# Side-chain swaps in an antibody Fv against a YchJ-like protein

The target was a YchJ-like middle NTF2-like domain-containing protein from Cyanobacteriota.

Target sequence: MPGGFANATASDQQPCPCGGGCYGRCCAPMHRGERQALTAEQLMRSRYSAFVRGEVDYLLATHPEPGLGVVRRRRELQRSCRQLRWLGLTIREVRAGGPQDLEGIVRFEARHQGGVLRETSLFQRRDGRSDGAWLYIRALEEPFE

Starting Fv, numbered sequentially along each chain: VH: QVQLVQSGAEVKKPGSSVKVSCKASGGSVIIFAISWVRQAPGQGLEWMGWILSLMASRNYAQKFQGRVIITADESSNTAYMELNSLKSEDTAVYYCAKSANYNSDGVYYSSASHLDIWGQGTMVTVSS VL: DIVLTQTPLSLPVSLGDQASISCRSSQSSSSSDSNSRLHWYLQKPGQSPKLLIYKVSNRASGVPDRFSGSGSGTDFTLKISRVEAEDLGVYFCSQVSLDSTFTFGAGTKLELK

Backbone model:
Amino acid sequence: MPGGFANATASDQQPCPCGGGCYGRCCAPMHRGERQALTAEQLMRSRYSAFVRGEVDYLLATHPEPGLGVVRRRRELQRSCRQLRWLGLTIREVRAGGPQDLEGIVRFEARHQGGVLRETSLFQRRDGRSDGAWLYIRALEEPFE
Amino acid sequence: QVQLVQSGAEVKKPGSSVKVSCKASGGSVIIFAISWVRQAPGQGLEWMGWILSLMASRNYAQKFQGRVIITADESSNTAYMELNSLKSEDTAVYYCAKSANYNSDGVYYSSASHLDIWGQGTMVTVSS
Amino acid sequence: DIVLTQTPLSLPVSLGDQASISCRSSQSSSSSDSNSRLHWYLQKPGQSPKLLIYKVSNRASGVPDRFSGSGSGTDFTLKISRVEAEDLGVYFCSQVSLDSTFTFGAGTKLELK
């Protein structure tokens, strides 16, 4: 279907920043609110892509931080998305976080022009329900070694 | 080598606010996890909160929730701690300190950990 | 909230003495992550605190080998095999919780008799 979708076609056919194929079939449906992440890894990948593409509302919706004002959080996320050029994502380990799980752990490396971020991330279902949306909760302490 | 240099001493009246700066060198302030710790005269150390600006992530000690705002600015390579509604018991030396979340090979972690580099401290005196 | 209890609060010594400082955590010993998050800082007179020992027993860069840390569960110890004048000051233990909050002990002042 050549030439049918101006900006959306160009963006959707580009590689997804997370490395999961083209954007339109990988992270875009979640960023557009058409689909929820099915697994903790998919949520993690979609959040990485959101940082790359400046999808701030998606980052807010998938990371609840009670006690912090939404206006301040939005401003800070907008700044974060502008400050770095991310160069790639490598998933190192996934523990649980499948479609039937309530909690998941994803260990990853995210590269940018200034260095490599390593994180072991905790994900949980909203309200602890098996049909709840996956949410990023926090970084866990790194293992010794 | 990473260094943290803080702004100078301040004298404040009760009810006002103070904003202490912490300028980083030898690395980017937005990839450090920066904590703020205070010490009242003759007293121990009290953790106030931390920020990792890169990920727009922060945490405040419950005692300071609602009164403290911790920020970082990449363009000036400076972290800030603002404490509002000052009282005389807020008289203390305020330290910024970096978590050991960055090593020399350019790999860093988003979790908070022990505090390996400390600023020189900023005395804040609250008196009428 | 974690509470760290240091004993003693004041430790008078002569130069060359062995010194031992205790830190007890109010958290149960059921989590190995809690044990690995116990750190020690030294604040010399008129100076900022400096990292001394991290993760129970690891000496920070430049820390002499006369300093050693040990412990597990809720009980942790810092030892100085031979106290030197540069070791005088206040020692704080600290623990970082799983939610990345910090707690400090009240401090132990190492001072000359």
């Amino acid at each position: 279907m050549p030439g049918g979708f101006a900006n959306a076609t160009a963006s959707d056919q580009q590689p997804c920043p997370c490395g999961g194929g083209c954007y339109g079939r990988c992270c875009a449906p979640m960023h557009r609110g058409e689909r929820q992440a099915l697994t903790a890894e998919q949520l993690m990948r979609s959040r990485y892509s959101a940082f790359v593409r400046g999808e701030v509302d998606y980052l807010l919706a998938t990371h609840p931080e009670p006690g912090l004002g939404v206006v301040r959080r939005r401003r800070e996320l907008q700044r974060s998305c502008r400050q770095l050029r991310w160069l790639g994502l490598t998933i190192r380990e996934v523990r649980a976080g499948g479609p039937q799980d309530l909690e998941g752990i994803v260990r990853f490396e995210a590269r940018h022009q200034g260095g490599v971020l390593r994180e072991t991330s905790l994900f949980q279902r909203r309200d602890g329900r098996s049909d709840g949306a996956w949410l990023y909760i926090r970084a866990l302490e790194e293992p010794f070694e | 080598q990473v260094q943290l240099v803080q702004s100078g001493a301040e004298v404040k009246k009760p009810g006002s606010s103070v904003k202490v700066s912490c300028k980083a060198s030898g690395g980017s302030v937005i990839i450090f996890a920066i904590s703020w710790v205070r010490q009242a005269p003759g007293q121990g150390l009290e953790w106030m909160g931390w920020i990792l600006s890169l990920m727009a992530s922060r945490n405040y000690a419950q005692k300071f929730q609602g009164r403290v705002i911790i920020t970082a600015d990449e363009s000036s390579n400076t972290a800030y701690m603002e404490l509002n509604s000052l009282k005389s018991e807020d008289t203390a030396v305020y330290y910024c300190a970096k978590s050991a979340n960055y090593n020399s090979d350019g790999v860093y972690y988003s979790s908070a950990s022990h505090l390996d580099i400390w600023g020189q401290g900023t005395m804040v005196t609250v008196s009428s | 909230d974690i509470v760290l209890t240091q004993t003693p609060l004041s430790l008078p010594v002569s130069l060359g003495d062995q010194a031992s400082i205790s830190c007890r955590s109010s958290q149960s010993s059921s989590s190995s992550d809690s044990n690995s998050r116990l750190h020690w800082y030294l604040q010399k007179p008129g100076q900022s605190p400096k990292l001394l020992i991290y993760k129970v027993s690891n000496r920070a860069s430049g820390v002499p080998d006369r300093f050693s840390g040990s412990g597990s569960g809720t009980d942790f110890t810092l030892k100085i095999s031979r106290v030197e004048a540069e070791d005088l000051g206040v020692y704080f233990c600290s623990q970082v919780s799983l939610d990345s909050t910090f707690t400090f002990g009240a401090g132990t002042k190492l001072e000359l008799k």

All structures and binding effects described here were predicted by computation, not measured.

## Round 1: VH valine 107 to leucine, VH tyrosine 109 to glycine, VL aspartate 33 to methionine

In CDR-H3, VH Val107 and Tyr109 lay against target Arg118, the tyrosine also reaching Glu142. VL Asp33 had no lasting contact. Predicted affinity fell sharply, and no reliable pose emerged. Losing the ring may have mattered, but the swaps were not separated.

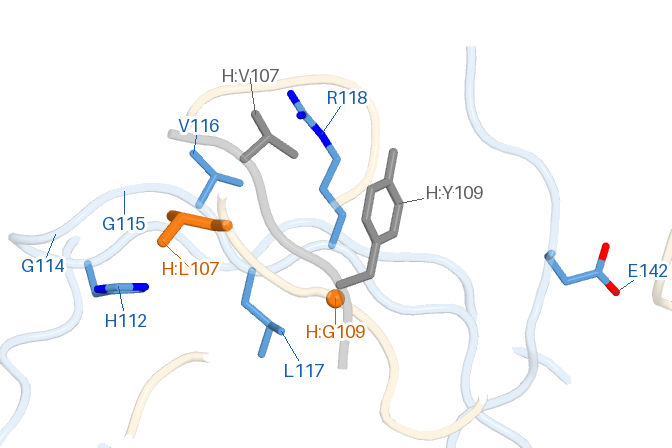
VH tyrosine 109 to glycine and valine 107 to leucine near target Arg118 and Glu142, with old side chains gray, new ones orange and target residues blue. Only one of the repeated predictions is pictured each time, with dashes for its possible hydrogen bonds; a bond that most other predictions lack is treated as absent in the text.

## Round 2: VH tyrosine 109 to phenylalanine

This swap removed only the hydroxyl from the ring beside target Arg118 and Glu142. The variant was inferior by the score and could not be placed confidently. That charged patch probably favored a polar group.

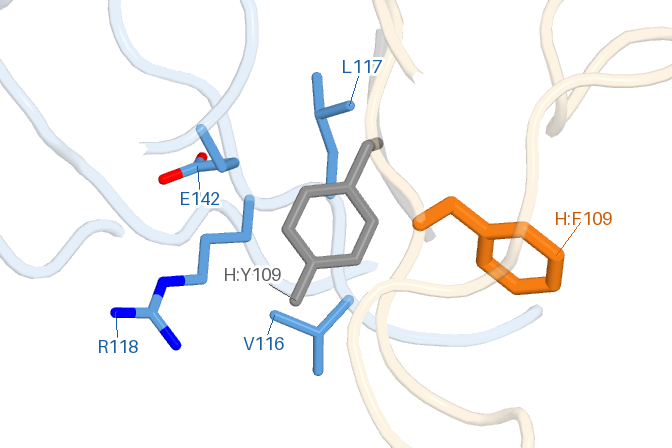
VH tyrosine 109 to phenylalanine near target Arg118 and Glu142.

## Round 3: VH alanine 56 to asparagine

VH Ala56, in CDR-H2, rested on target Leu77. Predicted affinity fell steeply, leaving no dependable pose. A polar amide may have been costly to bury against leucine.

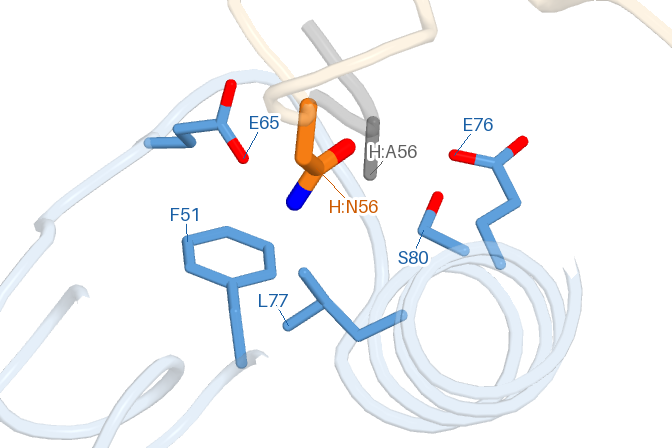
VH alanine 56 to asparagine near target Glu76 and Leu77.

## Round 4: VH arginine 58 to serine

VH Arg58 lay along target Leu68 and formed a salt bridge with Glu76. The serine variant was inferior by the score, its placement uncertain. Serine presumably lacked the reach and charge for either contact.

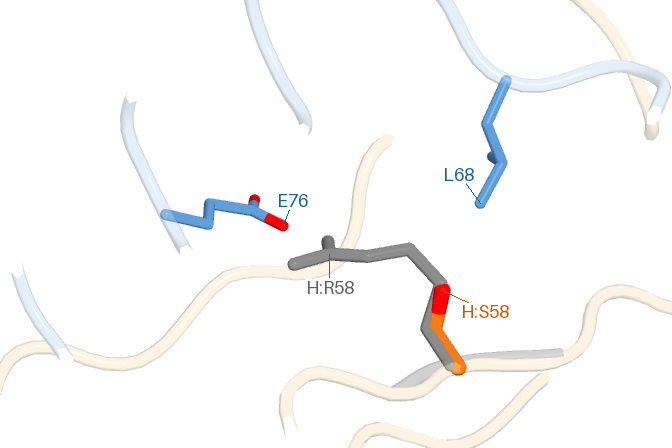
VH arginine 58 to serine, overlaid on the template's pose, with target Leu68 and Glu76.

## Round 5: VL leucine 98 to arginine

VL Leu98, in CDR-L3, only grazed target Arg138. Predicted affinity rose, and this variant became the template. The arginine made a salt bridge with target Glu142 and a backbone hydrogen bond with Glu141, while VL Asp99 paired with Arg138. These gains apparently outweighed repulsion from nearby target Arg95.

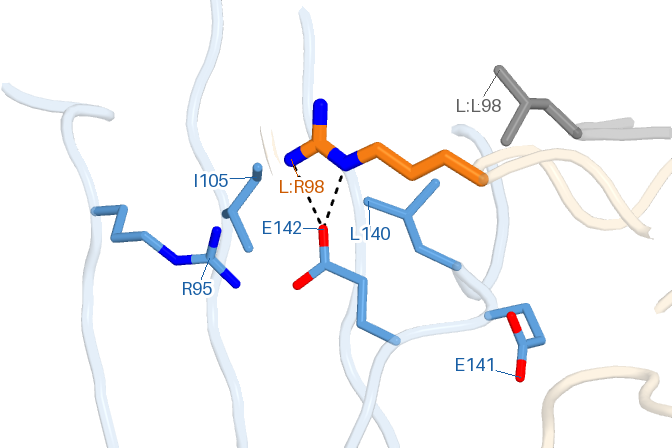
VL leucine 98 to arginine near target Arg95, Glu141 and Glu142.

## Round 6: VH serine 113 to threonine, VL serine 32 to threonine, VL arginine 98 to leucine

VH Ser113 skimmed target Glu141, VL Ser32 had no steady partner, and VL Arg98 held Glu141 and Glu142. Predicted affinity was about level, so the template stayed. Leucine gave up the arginine's bonds, but VH Thr113 hydrogen-bonded to Glu141, possibly compensating.

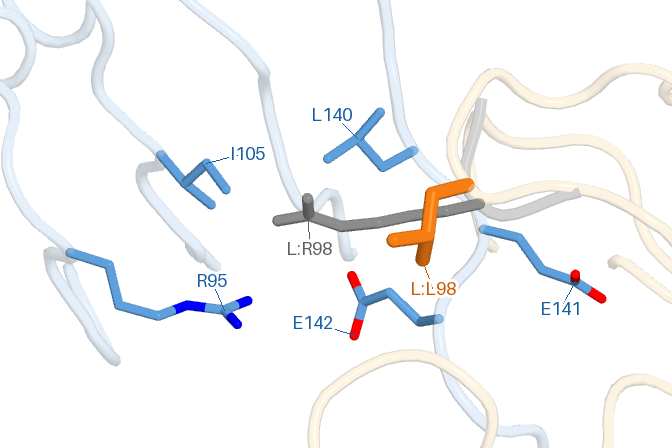
VL arginine 98 to leucine near target Leu140, Glu141 and Glu142.

## Round 7: VH leucine 54 to isoleucine, VH tyrosine 109 to glutamine, VL serine 97 to tyrosine

VH Leu54 touched target Leu84 and bonded to Ser80 through its backbone. VH Tyr109 hydrogen-bonded to Arg118 and leaned on Phe144, while VL Ser97 brushed Glu141. The combination was far superior by the score and became the template.

VH Ile54 added packing against target Trp86 and His112. VH Gln109 lay against Arg118 and Pro143 and hydrogen-bonded to the Phe144 backbone, while VL Tyr97 remained peripheral. Fuller nonpolar packing and a flexible polar side chain could both have helped, though no swap was tested alone.

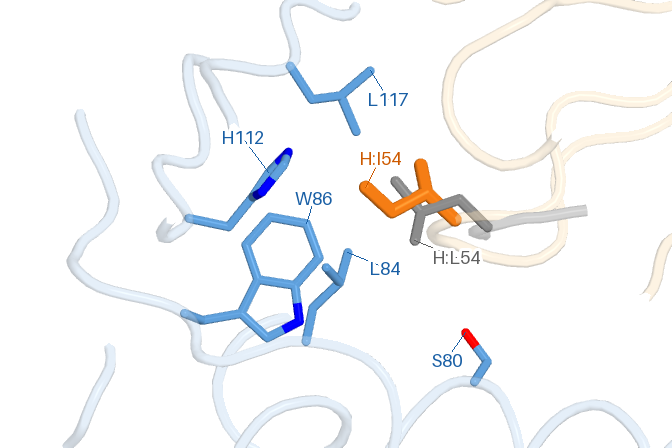
VH leucine 54 to isoleucine near target Leu84, Trp86 and His112.

## Round 8: VH serine 113 to tryptophan

VH Ser113 made only glancing contact with target Glu141. Predicted affinity fell heavily, and no convincing pose was found. Since threonine had been tolerated alongside other swaps, bulk was the likely problem.

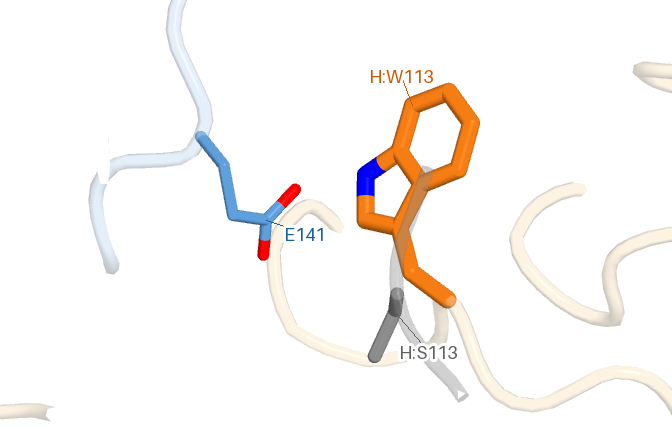
VH serine 113 to tryptophan beside target Glu141.

## Round 9: VH serine 57 to asparagine

VH Ser57 hydrogen-bonded to target Glu119. The variant was comparable by the score and was not kept. Asparagine bonded to both Glu119 and Tyr136, but VH Met55 lost contact with target Tyr48 and VH Arg58 with Glu65, perhaps cancelling the gain.

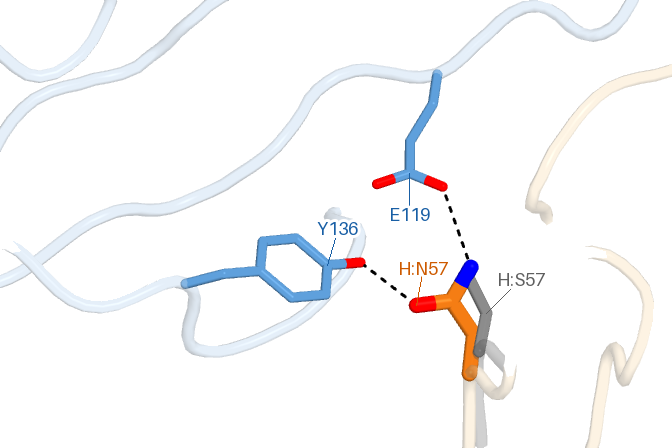
VH serine 57 to asparagine near target Glu119 and Tyr136.

## Round 10: VH methionine 55 to glutamate, VH serine 111 to lysine, VL arginine 98 to lysine

VH Met55 nestled among target Tyr48, Phe51, Trp86 and Leu117. VH Ser111 hydrogen-bonded to Glu141, and VL Arg98 paired with Glu142. The result was far inferior by the score, without a trustworthy pose. Burying a charge in methionine's hydrophobic pocket was a plausible but unisolated cause.

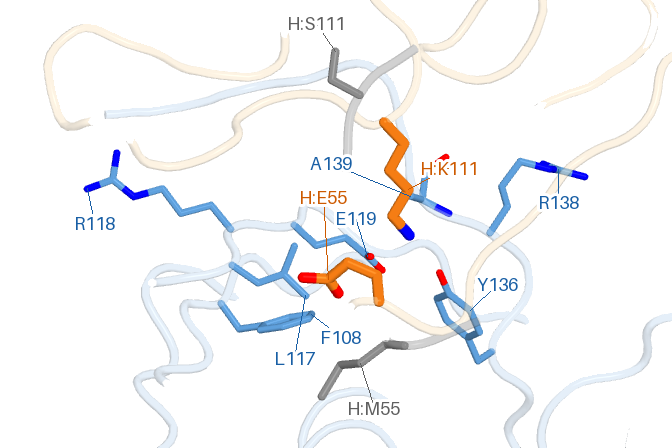
VH methionine 55 to glutamate and serine 111 to lysine, overlaid on the template's pose, with target Leu117, Glu119 and Tyr136.

## Round 11: VL aspartate 99 to asparagine

In this template, VL Asp99 only brushed target Arg138, Ala139 and Leu140. Predicted affinity held roughly steady, and the aspartate stayed. Asparagine was similarly marginal, suggesting that the charge contributed little here.

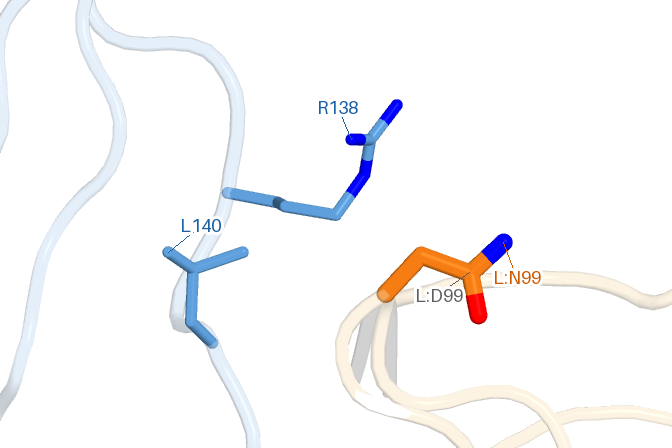
VL aspartate 99 to asparagine near target Arg138 and Leu140.

## Round 12: VH tyrosine 108 to serine

VH Tyr108 covered target His112, Val116 and Leu117, hydrogen-bonded to His112, and paired its backbone with Val116 and Arg118. Predicted affinity fell a long way. Serine preserved the backbone pairing but none of the side-chain contacts, implying that the pairing alone was insufficient.

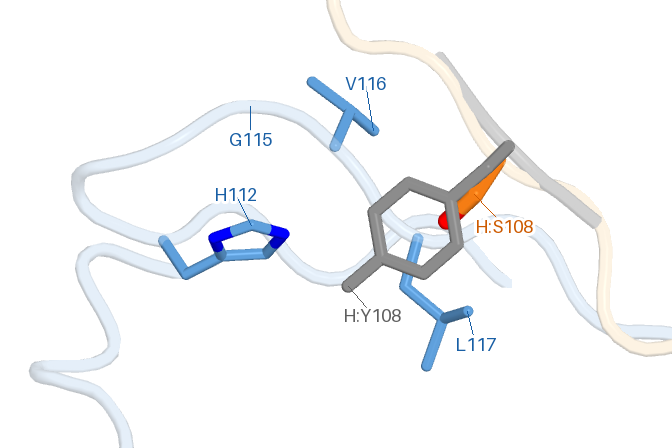
VH tyrosine 108 to serine near target His112, Val116 and Leu117.

## Round 13: VH alanine 56 to valine

VH Ala56 now sat loosely beside target His63, Glu65, Glu76 and Leu77. Valine was superior by the score and entered the template. It packed against Glu76 and Leu77, although VH Ser57 lost its bond to Glu119. Given asparagine's earlier result, the space seemed to suit a little more nonpolar volume.

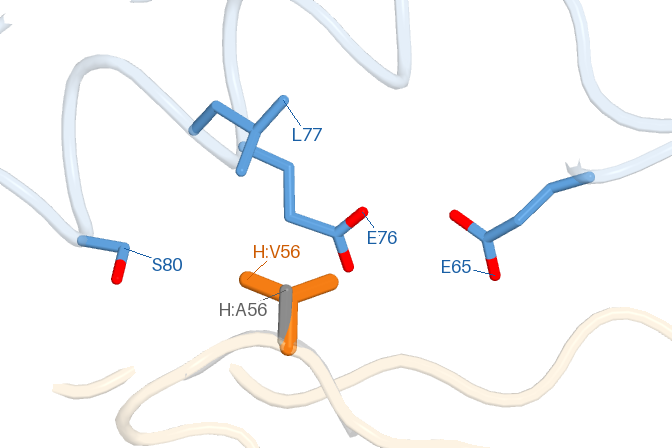
VH alanine 56 to valine near target Glu76 and Leu77.

## Round 14: VH serine 111 to aspartate

VH Ser111 hydrogen-bonded to target Glu141. With aspartate, predicted affinity fell markedly. That bond vanished, the new side chain lay against Pro143, and VH Gln109 lost its Pro143 packing and Phe144 backbone bond. Repulsion from Glu141 and Glu142 probably disturbed the loop.

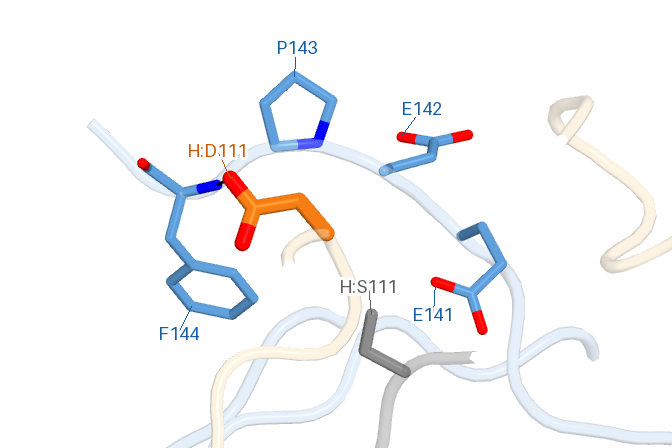
VH serine 111 to aspartate, with the template overlaid on the new pose, beside target Glu141, Glu142 and Pro143.

## Round 15: VH glycine 106 to alanine, VH serine 110 to threonine, VL arginine 98 to lysine

VH Gly106 and Ser110 made backbone bonds with target Val116 and Arg118, respectively, and the serine also bonded to Glu119. VL Arg98 bridged to Glu142. This variant was far inferior by the score. Both new VH residues kept their contacts, but lysine missed the salt bridge and VH Gln109 slipped off Arg118 and Pro143. With round 6 having tolerated loss of that bridge, the contacts did not fully explain the drop.

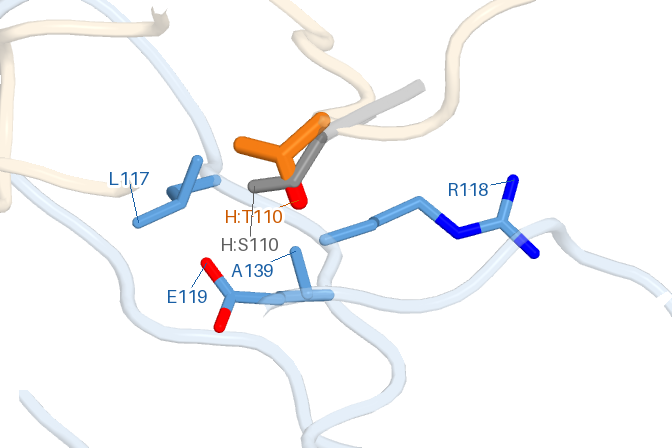
VH serine 110 to threonine near target Arg118 and Glu119.

## Round 16: VH tryptophan 50 to aspartate, VH tyrosine 108 to asparagine, VH glutamine 109 to arginine

VH Trp50 rested on target Ala139, VH Tyr108 covered His112, Val116 and Leu117, and VH Gln109 engaged Arg118, Pro143 and Phe144. Predicted affinity fell substantially. The aspartate found no stable partner, and the asparagine kept only backbone bonds. The arginine paired with Glu142 but sat near the like-charged Arg118. Judging from round 12, losing the tyrosine could alone have been costly.

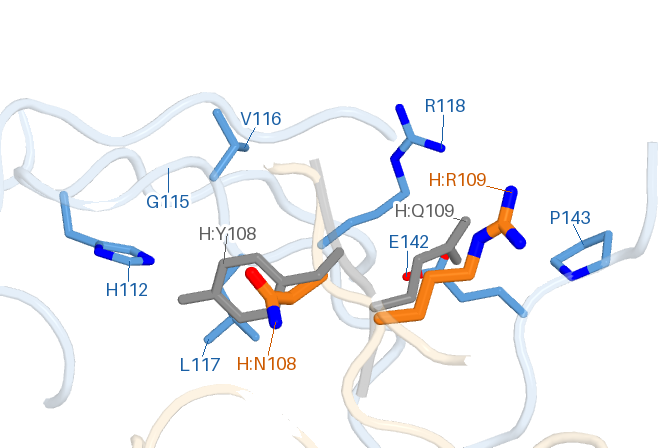
VH tyrosine 108 to asparagine and glutamine 109 to arginine near target His112, Arg118 and Glu142.

## The final design

The round 13 template was the best overall, far superior to the start by the score and with a confidently predicted interface. It carried VH Ile54, Val56 and Gln109, and VL Tyr97 and Arg98.

Final sequence: VH: QVQLVQSGAEVKKPGSSVKVSCKASGGSVIIFAISWVRQAPGQGLEWMGWILSIMVSRNYAQKFQGRVIITADESSNTAYMELNSLKSEDTAVYYCAKSANYNSDGVYQSSASHLDIWGQGTMVTVSS VL: DIVLTQTPLSLPVSLGDQASISCRSSQSSSSSDSNSRLHWYLQKPGQSPKLLIYKVSNRASGVPDRFSGSGSGTDFTLKISRVEAEDLGVYFCSQVYRDSTFTFGAGTKLELK

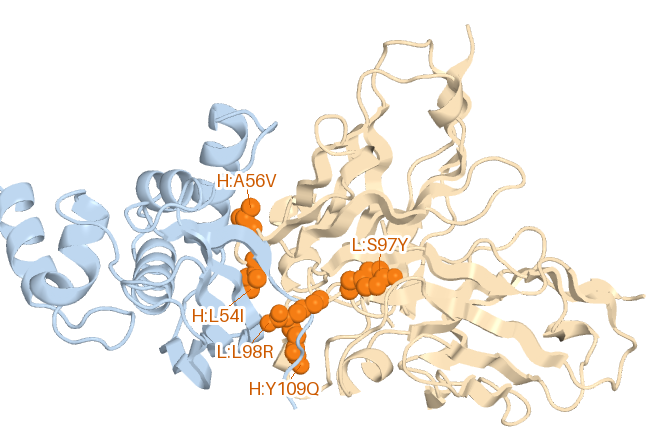
The final complex, with the target pale blue, the Fv pale orange and side chains differing from the start as orange spheres.

## What the predictions favored

CDR-H3 paired its backbone with the target strand at Val116 and Arg118, and needed more than that: a tyrosine at VH 108 covering His112 and Leu117. The best design also had neutral polar side chains at VH 109 to 111, facing Arg118, Glu119 and the stretch from Glu141 to Phe144.

In CDR-H2, the predictions favored nonpolar residues: valine at VH 56 against Leu77 and, on less direct evidence, isoleucine at VH 54 and methionine at VH 55 against the patch around Trp86. Arginine suited VH 58, near Glu65 and Glu76, and VL 98, near Glu142.

Swaps to avoid were an amide at VH 56, serine at VH 58 or 108, phenylalanine at VH 109, an acid at VH 111, a bulky ring at VH 113 and probably a charge at VH 55.